The target is a LysR substrate-binding domain-containing protein from Acidaminococcus.

Target sequence: MDRPIPQTGEFWLLKNQHLAKIVACPVEMVQNGTLCCVYMDYNNPNRLMADELEAFMESAHRLYES

Starting antibody Fv, with heavy chain (HC) and light chain (LC) each numbered sequentially: VH: EVQLVQSGAEVKKPGASVKVSCKASGYTSEAQIIHWVRQAPGQGLEWIGGIITVIDTTKYRRKFQGRVTMTADTSTSTVYMELSSLRSEDTAVYYCTRLRLRGGDLFIAYWGQGTLVTVSS VL: DVQVTQSPSSLSASVGDRVTITCRSSQSSLSSYIKKFFSWYLHKPGKAPQLLIYGASNRASGVPDRFSGSGSGTDFTLTISSLQPEDFATYYCLQAGVTSSTFGQGTKVEIK

Here is the predicted structure of the unmutated complex.
């Protein structure tokens, strides 16, 4: 994976076109060692979401602040 | 600093199409959030749709779905909005806008100068 | 679909008056975050709209102190503390989204 991984505080566009804020990345699942990205979806802000890191980077897009 | 320069005014017949260009000053490889907004005479501002450049994600307001297409040419820093099957009620000033995302605040930071499109028989 | 209701649709005022314009978002389920996406614009005929307030309460660069924004949840207010001759214009609120945006209907501020 050549692109920088998501960083805490970054904003990403999810596959479903929701805006997300990265809460923590990478996060290792204790059970199996899988690396995940944890984020808050602004369309569902009452819970944090987690996706596998590679899958997240393939389906979502970093938005740059300017 | 940042300028959005739009193509000139257009006069069209009903049923025709119009394609308005919007060129941003300066080159950037970063995705930009571009929204198109119009104002018909005597009316308020109306969001038409948006495109996120580079990743080419588009979304259109439902009433324009099927009649509007937005595209981007990142090599020329230009975004296009094409509206087809024109009607007289499509007469309006069309603005391209660039949104800024700053500290989680999202807002329209830059407006193009506007392009008058007149649809008349 | 998000609706944004702006009031009043018009008002008449004199130089020096305090002016208050309100907007309400239909999106109550996201009320703790709507303020980050809420902004206010001034629009005069023949010119592009001008940003006044972003993030519900942050004044844009170059915007005079007489303009202030407030609000929380789904209800937002633009206040002009002492109206000046250049402030006669139409004002719009916006709830921005990355892939869609919703404007209020606009408020025309006219000379009394």
């Amino acid at each position: 994976m050549d692109r920088p991984i998501p960083q805490t505080g970054e904003f990403w566009l999810l596959k479903n076109q929701h805006l997300a804020k990265i809460v923590a990345c990478p996060v290792e699942m204790v059970q199996n060692g899988t690396l995940c990205c944890v984020y808050m979806d602004y369309n569902n802000p009452n819970r944090l979401m987690a996706d596998e890191l590679e899958a997240f980077m393939e389906s979502a897009h970093r938005l740059y602040e300017s | 600093e940042v300028q959005l320069v739009q193509s000139g005014a257009e006069v069209k017949k009903p049923g025709a199409s119009v394609k308005v260009s919007c060129k941003a000053s300066g080159y950037t490889s970063e995705a930009q959030i571009i929204h198109w907004v119009r104002q018909a005479p005597g009316q308020g501002l109306e969001w038409i749709g948006g495109i996120i450049t580079v990743i080419d994600t588009t979304k259109y307001r439902r009433k324009f779905q099927g009649r509007v297409t937005m595209t981007a040419d990142t090599s020329t820093s230009t975004v296009y909005m094409e509206l087809s099957s024109l009607r007289s009620e499509d007469t309006a000033v069309y603005y391209c806008t660039r949104l800024r995302l700053r500290g989680g605040d999202l807002f329209i930071a830059y407006w193009g100068q506007g392009t008058l499109v007149t649809v008349s028989s | 679909d998000v609706q944004v209701t702006q009031s009043p649709s018009s008002l008449s005022a004199s130089v020096g008056d305090r002016v208050t314009i309100t907007c309400r978002s239909s999106q109550s389920s996201l009320s703790s975050y709507i303020k980050k996406f809420f902004s206010w614009y001034l629009h005069k005929p023949g010119k592009a709209p001008q940003l006044l307030i972003y993030g519900a309460s942050n004044r844009a660069s170059g915007v005079p102190d007489r303009f202030s924004g407030s609000g929380s949840g789904t209800d937002f207010t633009l206040t002009i503390s002492s109206l000046q001759p250049e402030d006669f214009a139409t004002y719009y609120c916006l709830q921005a989204g990355v892939t869609s945006s919703t404007f209020g209907q606009g408020t025309k501020v006219e000379i009394k």

Every structure and every change in binding here is a prediction, not a measurement.

Step 1 puts isoleucine in place of HC Leu101: a large predicted regression from the starting design. The leucine, in CDR-H3, rests against target Phe11, whereas the mutant cannot be placed reliably on the target. The two side chains are equal in size, but isoleucine branches nearer the backbone, which suggests that shape matters here.

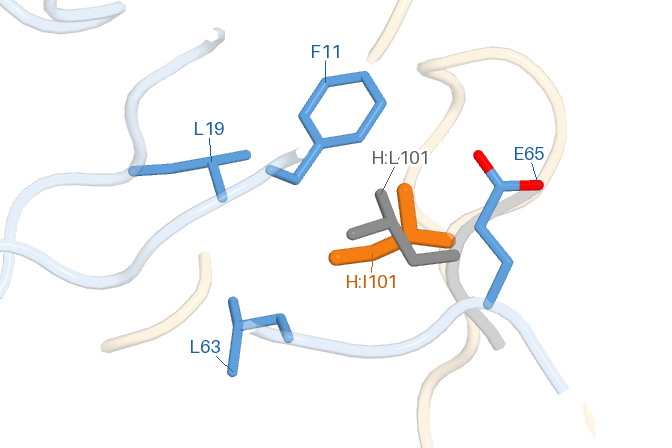
Isoleucine (orange) in place of HC Leu101 (gray), with target Phe11, Leu19, Leu63 and Glu65 in blue. Dashes in these pictures mark polar contacts in a single prediction; some don't hold up in repeat predictions, and the text doesn't count them.

In step 2, with glutamine in place of HC Arg100 and glutamate in place of LC Ser32, predicted binding is stronger than at the start. The CDR-H3 arginine hydrogen-bonds to the backbone of target Ser66; glutamine both hydrogen-bonds to that serine and lies against it. LC position 32, in CDR-L1, has no lasting contact before or after. The snugger fit may help, but neither mutation is tested alone. Both are carried forward.

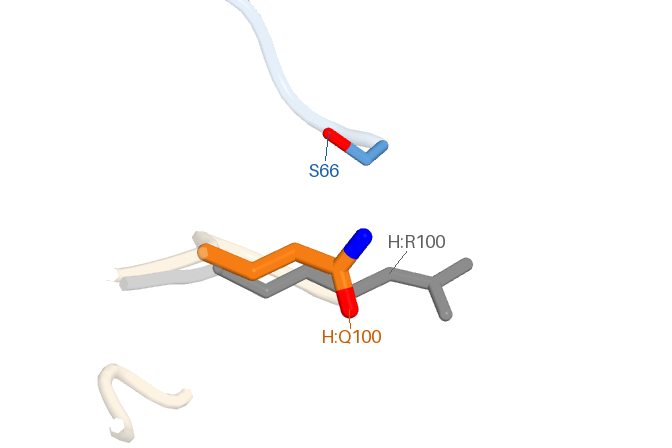
Glutamine in place of HC Arg100, beside target Ser66.

When step 3 introduces arginine in place of HC Gly104 into the best design so far, predicted binding declines sharply. This CDR-H3 glycine hydrogen-bonds through its backbone to target Glu65. Arginine might seem a natural partner for a glutamate, yet no dependable bound structure emerges. The loop probably needs glycine's small size or backbone freedom.

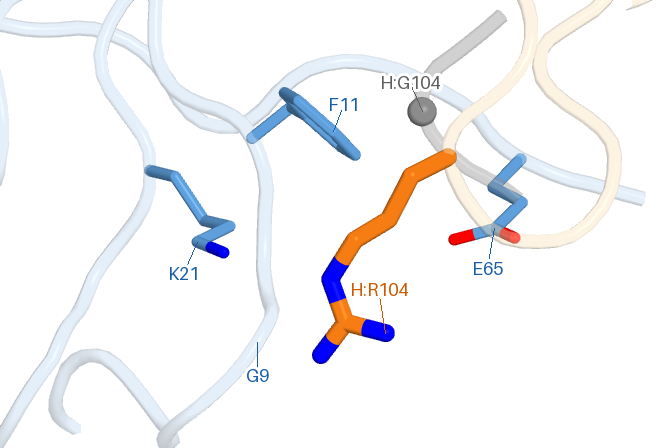
Arginine in place of HC Gly104, with target Gly9, Phe11, Lys21 and Glu65.

Step 4 puts proline in place of HC Ile55: a predicted regression from the best design so far. Both residues touch target His61 from CDR-H2, so the contacts do not explain the loss. Proline's ring may constrain the loop unfavorably, and isoleucine stays.

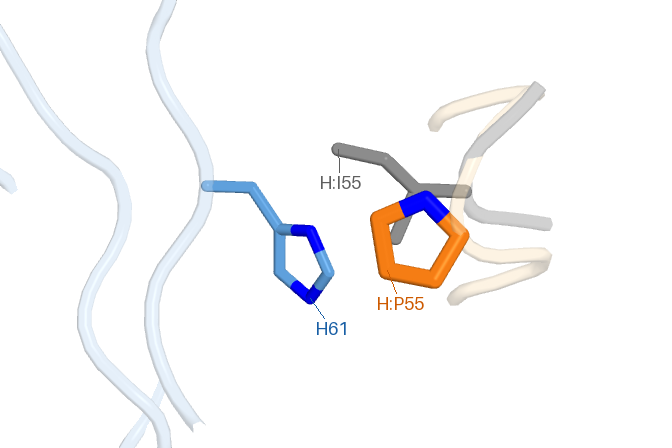
Proline in place of HC Ile55, beside target His61.

In the step 5 variant, with leucine in place of LC Val98, modelled binding is weaker than in the best design so far. The CDR-L3 valine nestles among target Leu13, Leu19 and Leu63, while leucine meets only the latter two. This hydrophobic cluster appears to suit the more compact side chain, which is kept.

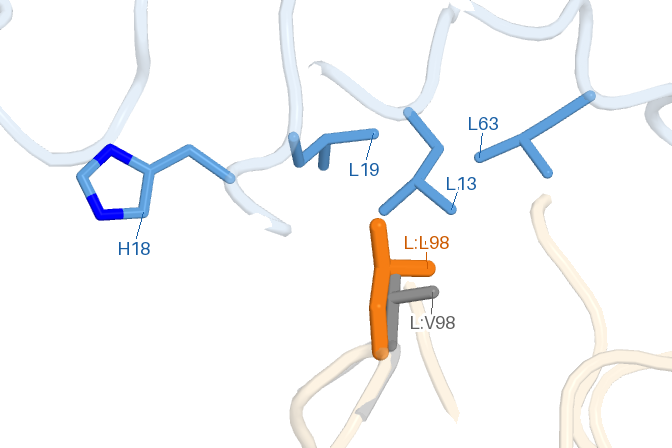
Leucine in place of LC Val98, with target Leu13, His18, Leu19 and Leu63.

When step 6 introduces threonine in place of LC Leu30 and isoleucine in place of LC Tyr33, predicted binding declines. In CDR-L1, the leucine lies against target Asn43 and Pro45, but the shorter threonine only grazes target Pro45 and Asn46. Isoleucine retains the tyrosine's partners, target Met40, Tyr42 and Pro45. Either the shorter reach or the missing aromatic ring could be responsible, and both mutations are dropped.

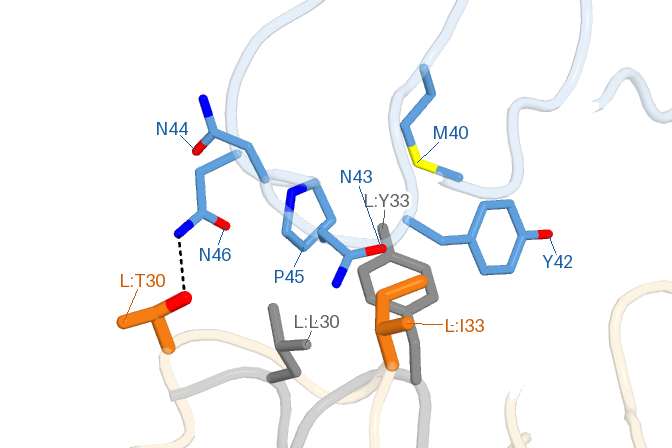
Threonine in place of LC Leu30 and isoleucine in place of LC Tyr33, with target Met40 and Tyr42 through Asn46.

Step 7 puts tyrosine in place of LC Leu30 and arginine in place of LC Tyr33: a large predicted regression from the best design so far. The original pair covers target Met40, Tyr42, Asn43 and Pro45; the new pair yields no trustworthy complex. Added bulk at one position or charge at the other may disturb this largely nonpolar contact, but the effects cannot be separated.

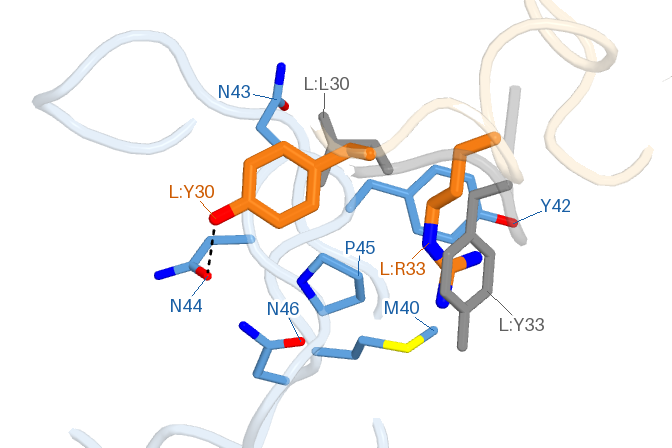
Tyrosine in place of LC Leu30 and arginine in place of LC Tyr33, with target Met40 and Tyr42 through Asn46.

In step 8, with tyrosine in place of HC Gln100, predicted binding is about as strong as in the best design so far. Tyrosine still leans on target Ser66 but gives up the hydrogen bond. That bond therefore seems dispensable, perhaps because the broad ring compensates. With nothing gained, glutamine stays.

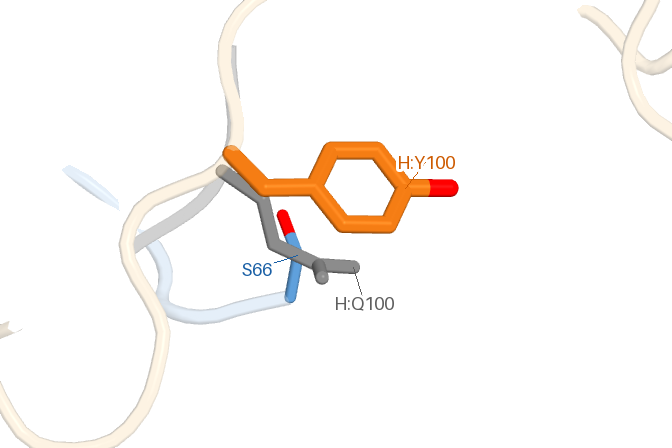
Tyrosine in place of HC Gln100, beside target Ser66.

When step 9 introduces aspartate in place of HC Gln100 and arginine in place of LC Leu30, computed binding declines. Aspartate touches target Ser66 without the hydrogen bond, and arginine meets target Asn43 and Pro45 as leucine does. Since step 8 loses the same bond at no evident cost, one of the new charges is a likelier cause, though we cannot tell which. Neither mutation is kept.

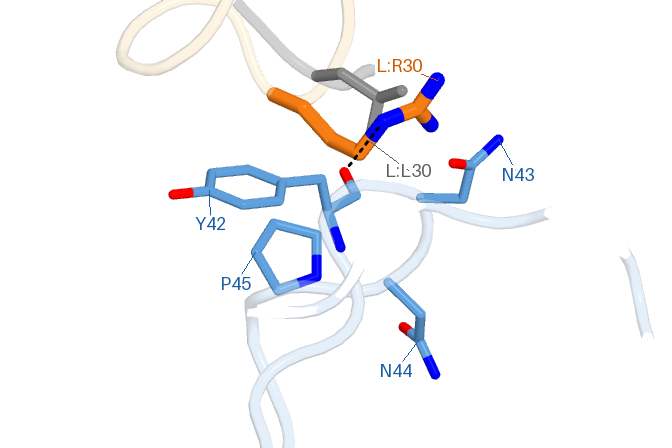
Arginine in place of LC Leu30, with target Tyr42 through Pro45.

Step 10 puts glutamine in place of LC Thr99: a predicted regression from the best design so far. Either residue contacts target Gln17 from CDR-L3, but with glutamine the neighboring LC Val98 loses touch with target Leu13. The longer side chain may nudge the loop away from the hydrophobic cluster. Threonine stays.

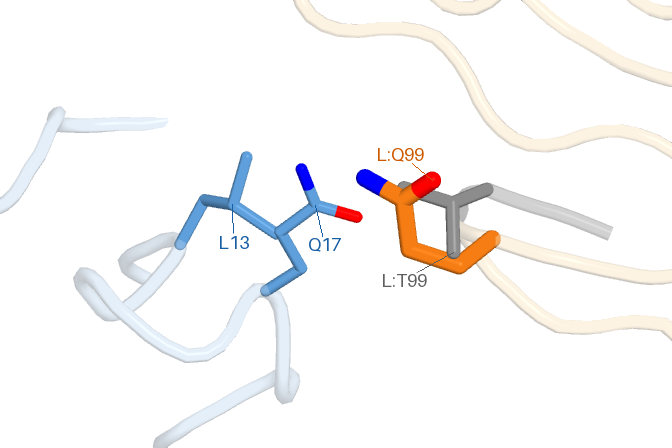
Glutamine in place of LC Thr99, with target Leu13 and Gln17.

In the step 11 variant, with tryptophan in place of LC Val98, predicted binding is far weaker than in the best design so far. Valine's fit among target Leu13, Leu19 and Leu63 gives way to a complex too uncertain to interpret. As in step 5, the likely problem is size: a hydrophobic site does not necessarily have room for a larger hydrophobic group.

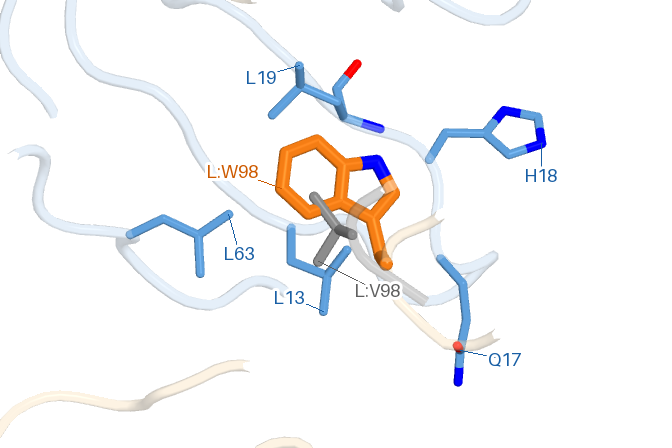
Tryptophan in place of LC Val98, with target Leu13, Gln17, His18, Leu19 and Leu63.

When step 12 introduces asparagine in place of LC Tyr33, modelled binding declines. Tyrosine spans target Met40, Tyr42 and Pro45, whereas the small, polar asparagine reaches only target Tyr42. This time the position changes alone, giving cleaner evidence that the patch favors a broad ring. Tyrosine is retained.

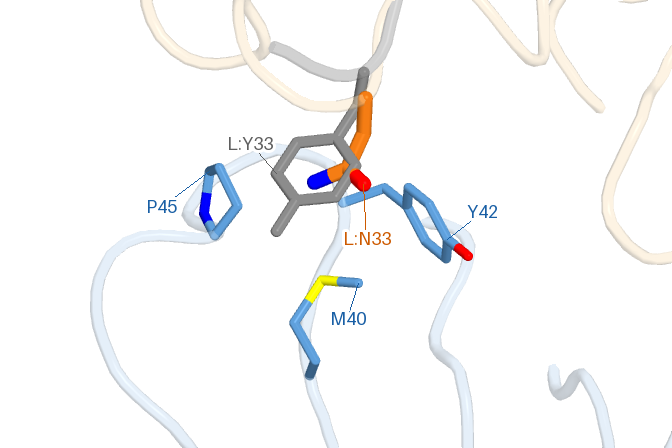
Asparagine in place of LC Tyr33, with target Met40, Tyr42 and Pro45.

Step 13 puts methionine in place of LC Leu30: a predicted improvement on the best design so far. Leucine touches target Asn43 and Pro45, and methionine only the former, so the contacts alone do not account for the gain. A flexible, unbranched and uncharged side chain may settle more comfortably against this target loop. The mutation is carried forward.

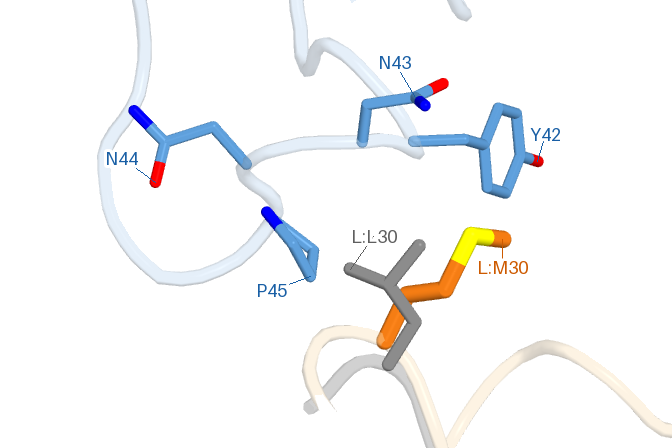
Methionine in place of LC Leu30, with target Tyr42 through Pro45.

In step 14, with tyrosine in place of LC Phe37, computed binding is far weaker than in the best design so far. The CDR-L1 phenylalanine presses against target Leu19 and Tyr42, and adding just a hydroxyl leaves no convincing bound arrangement. That group may lack room, or be buried without a hydrogen-bond partner. Phenylalanine stays.

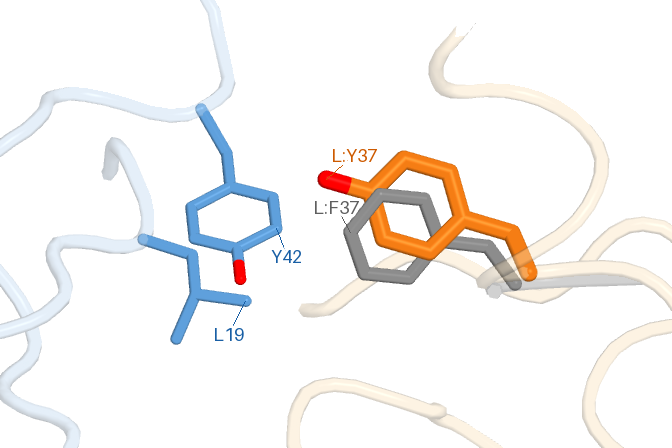
Tyrosine in place of LC Phe37, with target Leu19 and Tyr42.

When step 15 introduces asparagine in place of LC Lys35 into the best design so far, predicted binding improves. Neither residue makes a persistent contact with the target, but elsewhere in CDR-L1, LC Ser29 gains a hydrogen bond to the backbone of target Asn43. The effect is plausibly indirect, through the shape of the loop. This mutation is also carried forward.

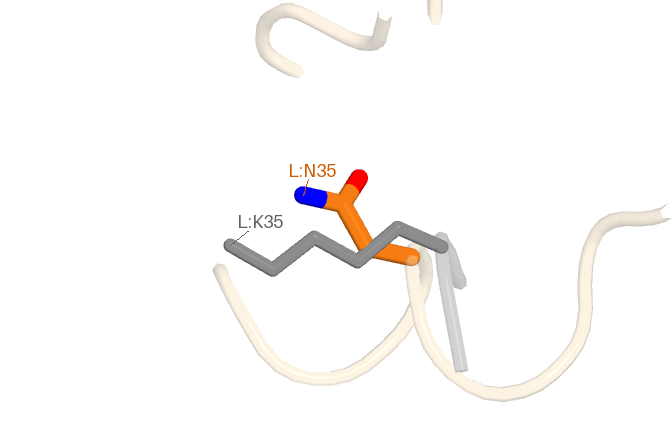
Asparagine in place of LC Lys35, with no target residue near enough to draw.

Step 16 again puts leucine in place of LC Val98, now in the updated design: a predicted regression from the best design so far. This time leucine retains target Leu13, Leu19 and Leu63. Target Leu13 also gains contact with HC Ile52, HC Ile55 and HC Thr57, while losing LC Thr99. The contact lost in step 5 thus cannot explain both results; more likely, the extra bulk disturbs the local fit even when new contacts form. Valine stays.

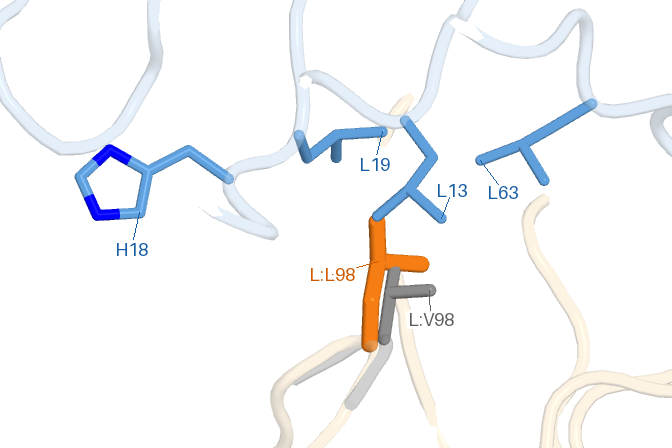
Leucine in place of LC Val98, with target Leu13, His18, Leu19 and Leu63.

The best design overall comes from step 15 and is predicted to bind far better than the start, with a confidently modelled interface. It carries glutamine in place of HC Arg100, methionine in place of LC Leu30, glutamate in place of LC Ser32 and asparagine in place of LC Lys35.

Final sequence: VH: EVQLVQSGAEVKKPGASVKVSCKASGYTSEAQIIHWVRQAPGQGLEWIGGIITVIDTTKYRRKFQGRVTMTADTSTSTVYMELSSLRSEDTAVYYCTRLQLRGGDLFIAYWGQGTLVTVSS VL: DVQVTQSPSSLSASVGDRVTITCRSSQSSMSEYINKFFSWYLHKPGKAPQLLIYGASNRASGVPDRFSGSGSGTDFTLTISSLQPEDFATYYCLQAGVTSSTFGQGTKVEIK

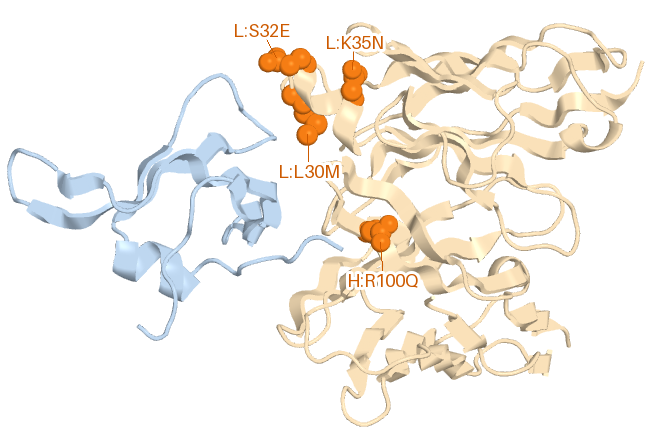
The whole final complex, with the target pale blue, the binder pale orange and side chains that differ from the start as orange spheres.

Against this target, the predictions favor closely fitted nonpolar side chains on and beside the strands: leucine at HC 101 on target Phe11, compact valine at LC 98 among target Leu13, Leu19 and Leu63, and phenylalanine at LC 37 against target Leu19 and Tyr42. Nearby, they prefer a short threonine at LC 99 on target Leu13 and Gln17.

Toward the end of the target chain, the favored design holds Glu65 through the backbones of HC Gly103 and HC Gly104, and sets HC Ile55 on target His61 and HC Glu30 on target Tyr64. Uncharged glutamine or tyrosine serves about equally at HC 100, beside target Ser66.

In CDR-L1, the predictions favor tyrosine at LC 33 across target Met40, Tyr42 and Pro45, and methionine at LC 30, which rests on target Tyr42 in the final model. LC Ser29 and LC Ser31 hydrogen-bond to target Asn43 and Asn46 respectively, and asparagine at LC 35 seems to help indirectly.

The changes to avoid, by these predictions, are extra bulk at LC 98 or LC 99, a hydroxyl on LC Phe37, a small polar residue at LC 33, isoleucine at HC 101, arginine at HC 104 and proline at HC 55.